The target is a lipocalin-like domain-containing protein from Segetibacter.

Target sequence: MKKSFFCLLLITLVSGSIKAQLANSKWKGVLELGSPVNVSFEFGKDTLAVMNLDQSSVLETMIYKVTNSTFTLVKVSGQSDCETSTIGKYKYEIKENTLILTTIEDVCEDRGPVLNNLKLVKNT

Starting nanobody, numbered sequentially along the chain: DVQLQESGGGLVQAGGSLRLSCAASGSTSGIYIVGWWRQAPGKEREFVARIIENLGIQLADSVKGRFTISIDSAENTLALQMNRLKPEDTAVYYCFAIADEQYWGQGTQVTVSS

Predicted complex (target, then binder):
Amino acid sequence: MKKSFFCLLLITLVSGSIKAQLANSKWKGVLELGSPVNVSFEFGKDTLAVMNLDQSSVLETMIYKVTNSTFTLVKVSGQSDCETSTIGKYKYEIKENTLILTTIEDVCEDRGPVLNNLKLVKNT
Amino acid sequence: DVQLQESGGGLVQAGGSLRLSCAASGSTSGIYIVGWWRQAPGKEREFVARIIENLGIQLADSVKGRFTISIDSAENTLALQMNRLKPEDTAVYYCFAIADEQYWGQGTQVTVSS
């Protein structure tokens, strides 16, 4: 009982510091999906929605988790051929208003190569 | 590491019901997705149902209204209640979890006879 509560608080504090930089934030950029597509990466509490700004539609909704140096994505719904069981693992870096993603491991070809070395700018 | 063990499979007539259970052991505190997939002979595995922490339940269209997924907190198990079973529900059913990696049970056979 106390052990589970303290573990949850400790995880929340570590994840909350990193997660606070992402949660409830929006980041704009361009994805190469055969042609350039203007997108917004919209982070909720536990979800990431990738919005197509050119068509005002949702490309993908995913669950994101931040654990130490790993940022992970698992598909909820969307236009990719990613299986919902596939875990994509990424590094992320936030410098001022820039978010940079680097692929560690993601076997989904619709996601791994597309997000590798992706730069996004915070939408103020 | 996570170990998953299914139980509750068997032979049942069409229109009948079965309840599958999945017990987890090992390093389970990091699990944030649990669910069920199935694989019929000669077919690719297919999604059945899952629970996503803080987001809720997803069910495959083919089982909506017939199957219910839940966590039994008293038994600390994942359950799949399968009602109004059809011959096309015949498959090996796999318990599935996501934490640091994917984890799969060994499967339990469900056979629905006409």
């Amino acid at each position: 009982m106390k052990k589970s509560f303290f573990c949850l608080l400790l995880i929340t504090l570590v994840s909350g510091s990193i997660k606070a930089q992402l949660a409830n934030s929006k980041w704009k950029g361009v994805l190469e999906l055969g042609s350039p597509v203007n997108v917004s990466f919209e982070f909720g509490k536990d979800t990431l929605a990738v919005m197509n700004l050119d068509q005002s539609s949702v490309l993908e909704t995913m669950i994101y988790k931040v654990t130490n140096s790993t940022f992970t994505l698992v598909k909820v719904s969307g236009q990719s051929d990613c299986e919902t069981s596939t875990i994509g693992k990424y590094k992320y870096e936030i410098k001022e208003n820039t978010l940079i993603l680097t692929t560690i491991e993601d076997v989904c070809e619709d996601r791994g190569p597309v997000l590798n070395n992706l730069k996004l700018v915070k939408n103020t | 590491d996570v170990q998953l063990q299914e139980s509750g499979g068997g032979l049942v007539q069409a229109g009948g019901s079965l309840r599958l259970s999945c017990a987890a052991s090992g390093s389970t505190s990091g699990i944030y997705i649990v669910g069920w997939w199935r694989q019929a002979p000669g077919k690719e595995r297919e999604f059945v149902a899952r629970i996503i922490e803080n987001l809720g339940i997803q069910l495959a269209d083919s089982v909506k209204g017939r199957f219910t997924i839940s966590i039994d907190s008293a038994e600390n198990t994942l359950a799949l209640q399968m009602n109004r079973l059809k011959p096309e529900d015949t498959a090996v059913y796999y318990c599935f979890a996501i934490a640091d990696e994917q984890y799969w049970g060994q499967g339990t056979q469900v056979t629905v006879s006409s």

All structures and binding effects here are computed predictions, not experimental measurements.

Problem. The binder's Ile98, in CDR3, rests against the target's Val74, Ser85 and Ile87. What is the likely effect of I98V?

Solution. Likely a large loss in binding, so the starting design remains the reference, the best design so far. The mutant cannot be placed on the target with confidence. Valine is just one carbon smaller, which suggests that this largely nonpolar patch needs the full reach of isoleucine.

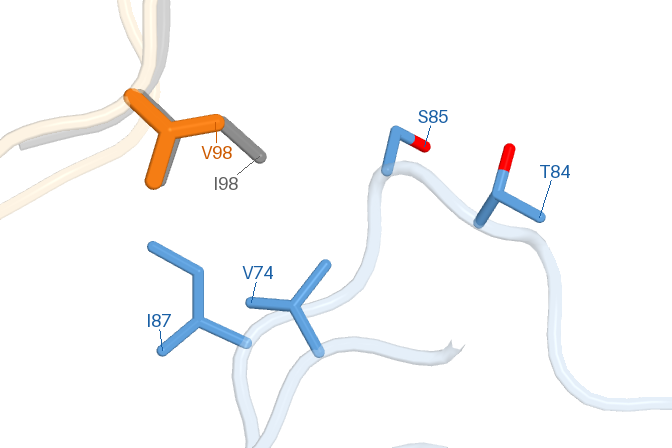
I98V, with the old side chain in gray, the new one in orange, and target residues Val74, Thr84, Ser85 and Ile87 in blue. Only one of the repeated predictions is pictured each time, with dashes for its possible hydrogen bonds; the description keeps to bonds found in a majority of the models.

Problem. The binder's Tyr32, in CDR1, lies against target Ile63 and Lys65, while Glu101, in CDR3, forms a salt bridge with target Lys89. Is predicted binding increased, decreased or unchanged by Y32N with E101K?

Solution. Greatly decreased, with no reliable binding geometry. Asparagine gives up the aromatic surface, and lysine puts a positive charge where Lys89 had a negative partner. Either could hurt, and this mutant does not separate them.

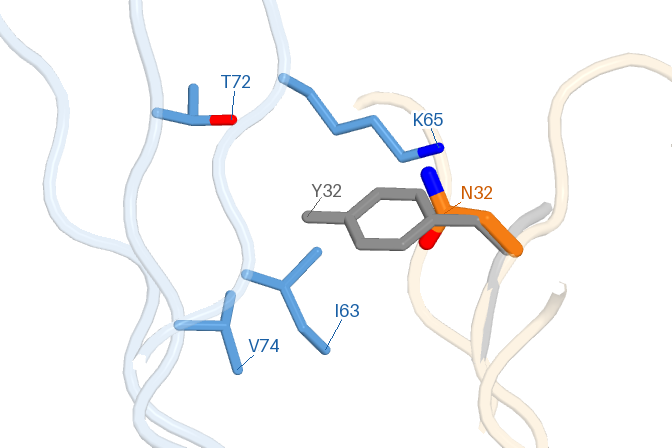
Y32N, overlaid on the reference pose, with target Ile63, Lys65, Thr72 and Val74.

Problem. Leu55, in the binder's CDR2, contacts target Thr47 and Ile63. A colleague expects L55R to bind more poorly than the reference. Do you agree?

Solution. The prediction sides with your colleague: binding is weaker, and the mutant's placement is uncertain. A charged side chain is probably a poor substitute for leucine against the hydrocarbon of Ile63.

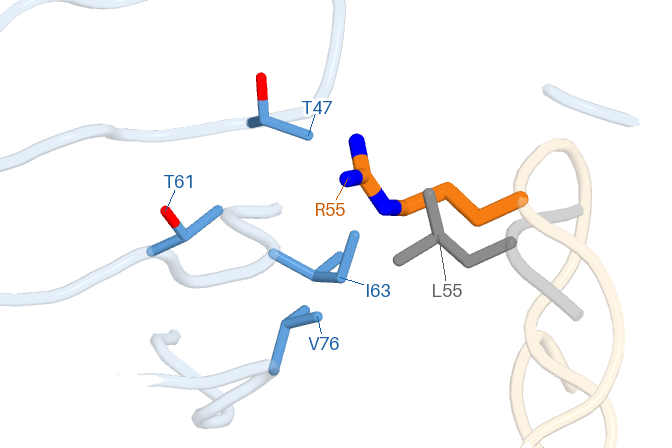
L55R with target Thr47, Thr61, Ile63 and Val76.

Problem. Gln102, in the binder's CDR3, leans on target Ser85 and hydrogen-bonds to its backbone. Is binding lost with Q102Y?

Solution. Yes, predicted binding declines sharply, and no trustworthy complex emerges. A bulky, rigid ring probably cannot put a polar group where the glutamine amide meets the backbone.

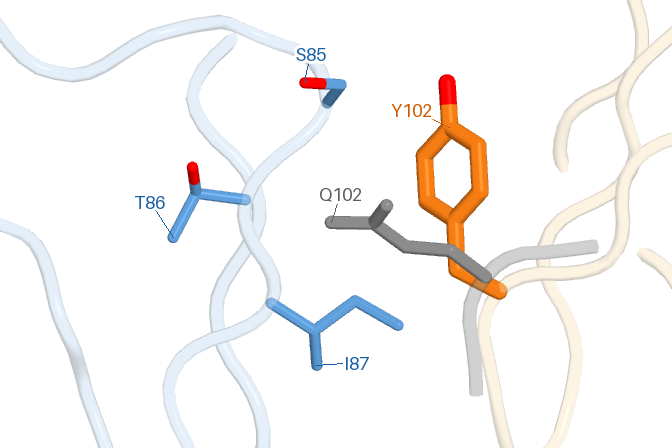
Q102Y with target Ser85, Thr86 and Ile87.

Problem. Return to the binder's Tyr32, which covers target Ile63 and Lys65. What is the likely effect of Y32Q alone?

Solution. Likely a severe loss in binding, with the new contacts unresolved. Glutamine can still make hydrogen bonds, so the missing feature is probably the flat ring, which suits both isoleucine and the hydrocarbon stem of lysine.

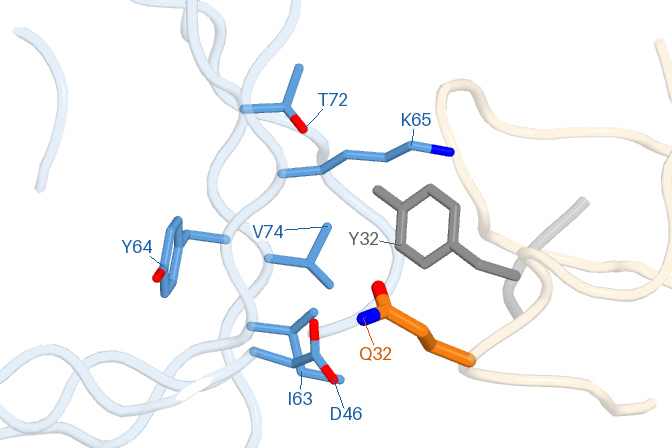
Y32Q with target residues including Ile63, Tyr64 and Lys65.

Problem. Arg50, in the binder's CDR2, hydrogen-bonds to the backbone of target Lys75 and Thr84 and also presses against Thr84. Classify the predicted effect of R50L on binding as increased, decreased or unchanged.

Solution. Strongly decreased, and the mutant has no well-defined position on the target. Leucine's side chain cannot donate hydrogen bonds, so the binder presumably loses an anchor that spans separate stretches of the target chain.

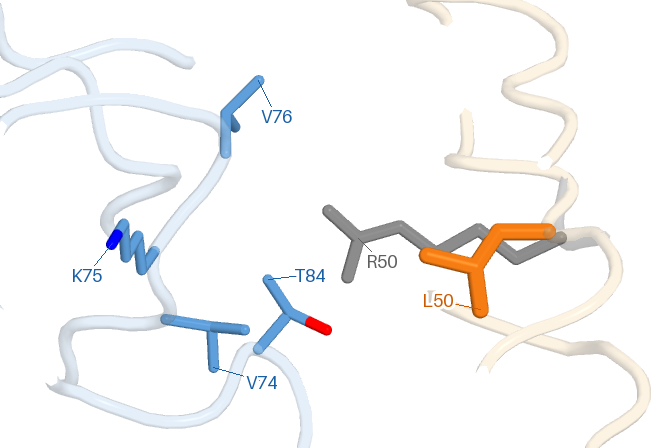
R50L, overlaid on the reference pose, with target Val74, Lys75, Val76 and Thr84.

Problem. Now pair R50L with E101G, replacing both the binder's arginine that holds the Lys75 and Thr84 backbone and its glutamate that pairs with target Lys89. Is your colleague right to expect poorer binding?

Solution. Yes, computed binding is far weaker, again without a dependable pose. Glycine cannot form the salt bridge and may loosen CDR3, but R50L is so damaging alone that we learn little about E101G.

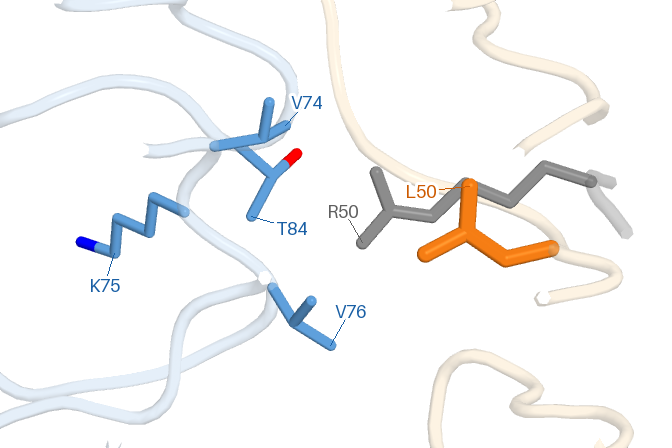
R50L in the double mutant, with target Val74, Lys75, Val76 and Thr84.

Problem. In the binder's CDR2, Glu53 only grazes target Lys65, while Leu55 sits on target Thr47 and Ile63. Is binding lost with E53K and L55Y together?

Solution. No, predicted binding is gained, and both substitutions carry forward in a new reference. Tyr55 keeps the contacts with Thr47 and Ile63 and also reaches target Val76, whereas Lys53 finds no lasting partner. The ring's wider coverage is a plausible explanation, but neither substitution is tested alone, so the credit cannot be assigned.

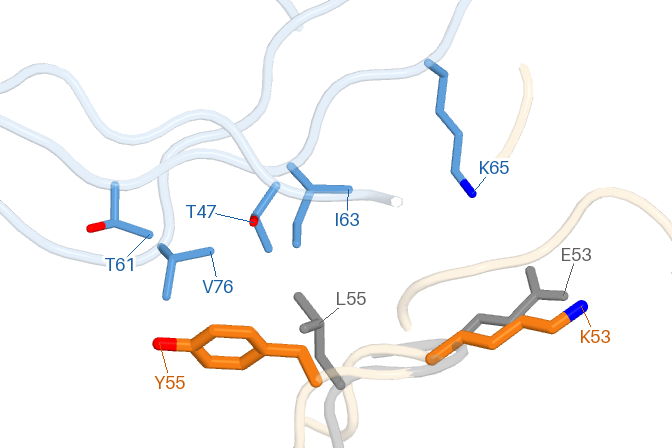
L55Y and E53K with target Thr47, Thr61, Ile63, Lys65 and Val76.

Problem. Ile52, also in the binder's CDR2, nestles against target Ile63. What is the likely effect of I52G?

Solution. Likely a major loss in binding, with no convincing arrangement of the two proteins. Removing the side chain probably leaves a gap beside Ile63 and may make the loop more flexible.

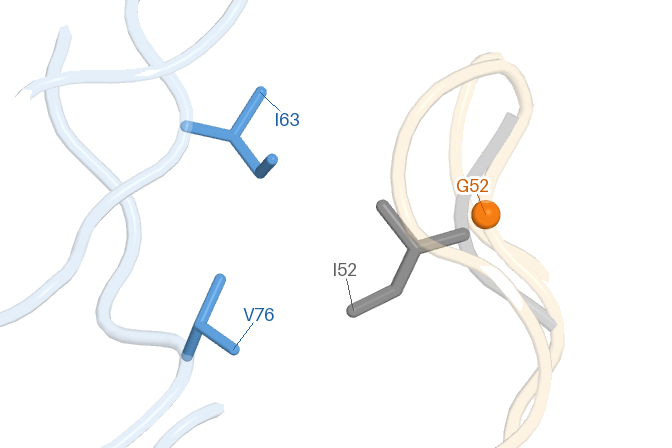
I52G, overlaid on the reference pose, with target Ile63 and Val76.

Problem. I52V changes the same binder residue, again at its contact with target Ile63. Would you class predicted binding as increased, decreased or unchanged?

Solution. Decreased, though less than with glycine. Val52 still touches Ile63, so the contacts alone do not explain the drop. The smaller side chain may fill the space less snugly.

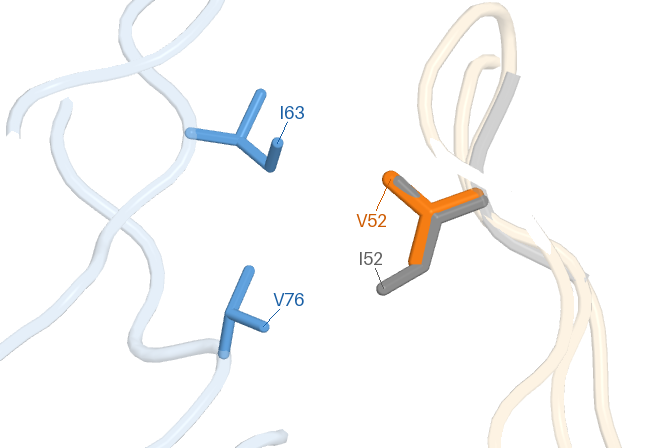
I52V with target Ile63 and Val76.

Problem. In the current reference, the binder's Gln102 hydrogen-bonds to the backbone of target Ser85 and lies against Ser85 and Ile87. Your colleague thinks Q102N binds more poorly. What is your opinion?

Solution. It is predicted to bind more strongly, and Q102N joins E53K and L55Y in the reference. Asn102 retains the backbone hydrogen bond and the Ile87 contact, though it no longer packs against Ser85. No added contact explains the gain, but a shorter amide may give up less freedom of movement in making the same bond.

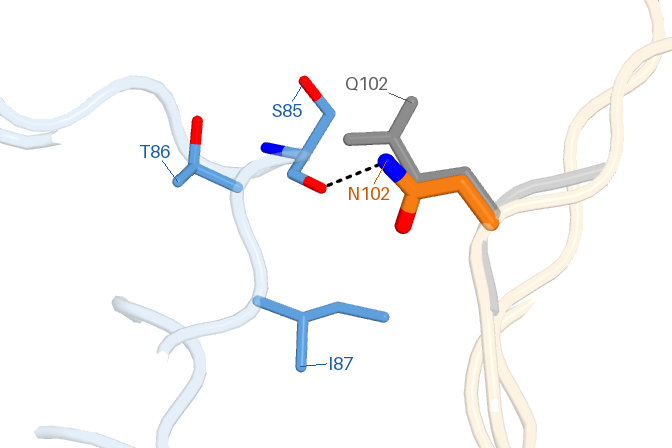
Q102N with target Ser85, Thr86 and Ile87.

Problem. Asn54, in the binder's CDR2, only brushes the target's loop residue Asp46 in this reference. Is binding lost with N54H?

Solution. Yes, modelled binding falls steeply. His54 actually packs against Asp46, so the contacts give no clear cause. Perhaps the ring shields the carboxylate from water without supplying a good hydrogen bond in return.

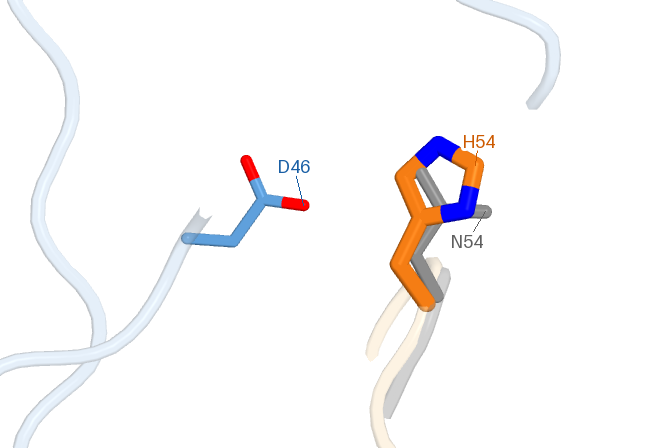
N54H with target Asp46, the reference binder overlaid on the mutant's pose.

Problem. The binder's Arg50 still touches target Thr84 and bonds to the backbone there and at Lys75. What is the likely effect of R50P?

Solution. Likely a large loss in binding, and the complex cannot be modelled reliably. Proline donates no hydrogen bonds and may also distort the binder's backbone. As with leucine, the loss of arginine's anchoring is the simplest reading.

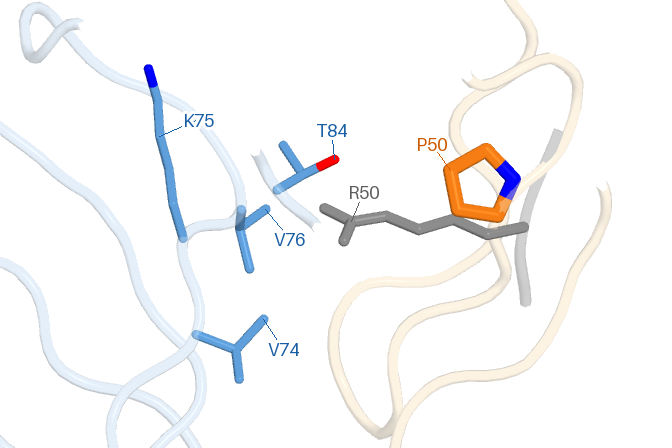
R50P, overlaid on the reference pose, with target Val74, Lys75, Val76 and Thr84.

Problem. Y32K replaces the binder's ring on target Ile63 and Lys65, and R50F replaces its link to the backbone of target Lys75 and Thr84. Together, do they leave predicted binding increased, decreased or unchanged?

Solution. Heavily decreased, with no credible pose to inspect. Lys32 may be repelled by Lys65, and Phe50 offers bulk without side-chain hydrogen bonds. Both ideas fit the earlier mutants, but the share of each substitution is unknown.

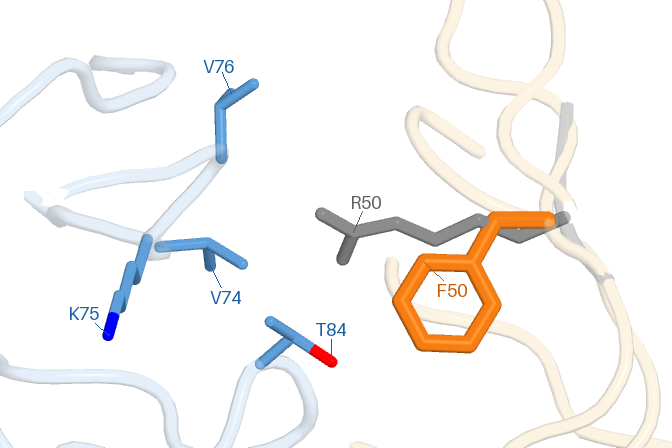
R50F in the double mutant, overlaid on the reference pose, with target Val74, Lys75, Val76 and Thr84.

Problem. Consider I52D, where the binder's isoleucine meets target Ile63. Is it true, as your colleague suspects, that this mutant binds more poorly than the reference?

Solution. Yes, it is predicted to bind much more poorly, and its orientation is uncertain. Burying a carboxylate against isoleucine would be costly. Alongside glycine and valine, this suggests that position 52 needs both size and hydrophobicity.

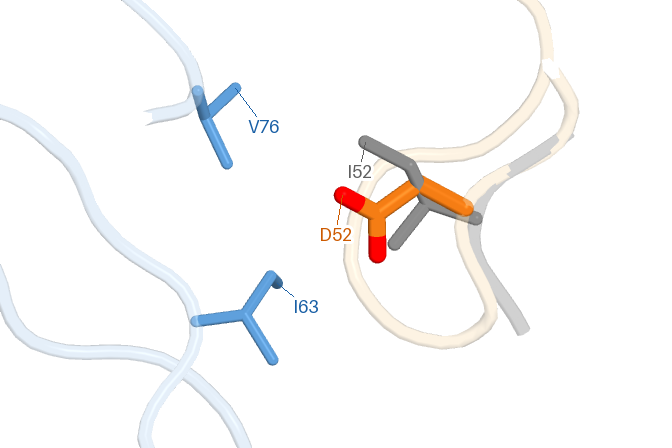
I52D, overlaid on the reference pose, with target Ile63 and Val76.

Problem. The binder's Asn54 makes only glancing contact with target Asp46. Is binding lost with N54R?

Solution. Yes, predicted binding declines greatly. Arg54 forms a salt bridge with Asp46, but it also brings its positive charge near target Lys19, Lys45 and Lys65. Repulsion may outweigh the new pairing, and since histidine also fares badly, the position may simply suit a small side chain.

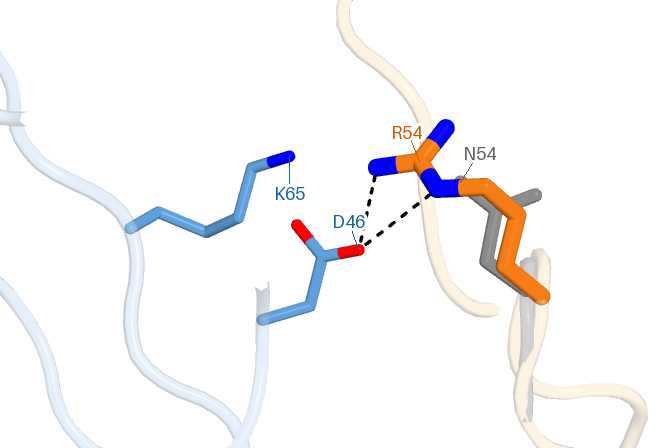
N54R with target Asp46 and Lys65.

Problem. Phe96, at the start of the binder's CDR3, rests on target Ser85. What is the likely effect of F96H?

Solution. Likely a gain in binding, so F96H is carried into the reference. His96 still rests on Ser85, and new contacts appear elsewhere: the binder's framework Trp37 meets target Glu83, and its Ile52 meets target Val76. A smaller, more polar ring may suit the serine better and let the whole binder settle more closely.

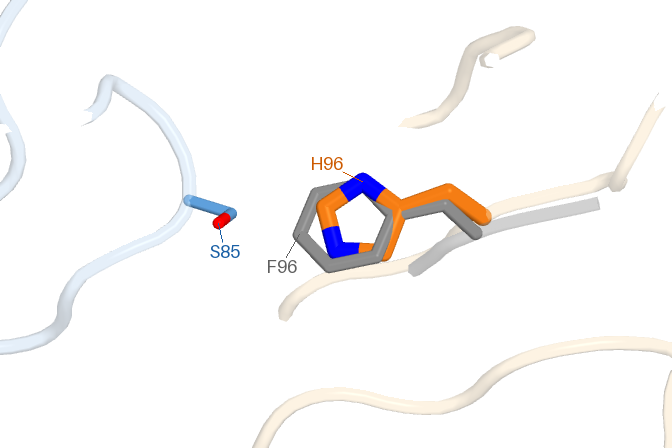
F96H with target Ser85.

Problem. The binder's Asn102 hydrogen-bonds to the backbone of target Ser85. Classify predicted binding with N102E as increased, decreased or unchanged.

Solution. Sharply decreased. Glu102 loses the hydrogen bond and merely skims target Ser85, Thr86 and Ile87. The binder's Trp37 and Ile52 also let go of Glu83 and Val76, respectively, although its Ile33 gains contact with target Val74. A carboxylate cannot donate a hydrogen bond as an amide can, which probably explains the loss.

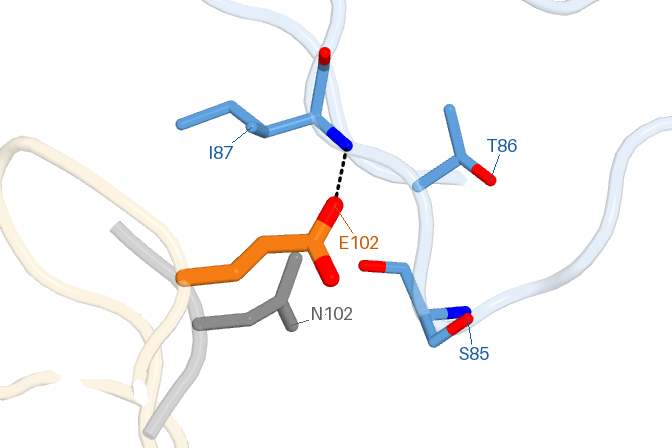
N102E with target Ser85, Thr86 and Ile87.

The best design overall carries E53K, L55Y, F96H and Q102N. It is predicted to bind far better than the starting nanobody, and its interface is modelled with confidence.

Final sequence: DVQLQESGGGLVQAGGSLRLSCAASGSTSGIYIVGWWRQAPGKEREFVARIIKNYGIQLADSVKGRFTISIDSAENTLALQMNRLKPEDTAVYYCHAIADENYWGQGTQVTVSS

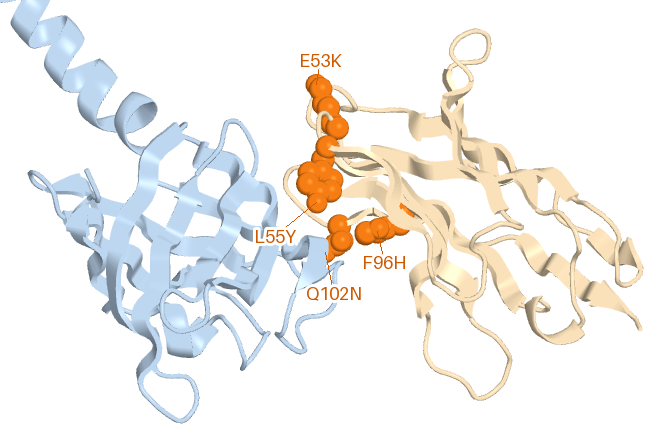
The whole final complex, with the target in pale blue, the binder in pale orange and the side chains that differ from the start as orange spheres.

The predictions favor a binder that covers the target's strands with sizeable hydrophobic side chains. Binder Tyr32, Ile52 and Tyr55 gather around target Ile63, the last two also reaching Val76, while binder Ile98 covers Val74 and the loop residue Ile87. They favor keeping the ring at 32 and isoleucine at 52 and 98, where even valine is costly. Tyrosine at 55 is supported only in combination with Lys53.

Along the target's backbone and the loop around Ser85, the predictions favor well-placed polar groups: arginine at binder position 50, an amide at 102, preferably asparagine, and histidine over phenylalanine at 96. The binder's Trp37, on Glu83 and Ser85, and Gln58, bonded to the Val76 backbone, also take part but are untested. Position 54 does best as asparagine, which hydrogen-bonds to target Asp46 in the final model.

The predictions disfavor trimming the hydrophobic contacts, placing a charge against Ile63, replacing Arg50 or the amide at 102, and putting a larger side chain at 54, even one that gains a salt bridge.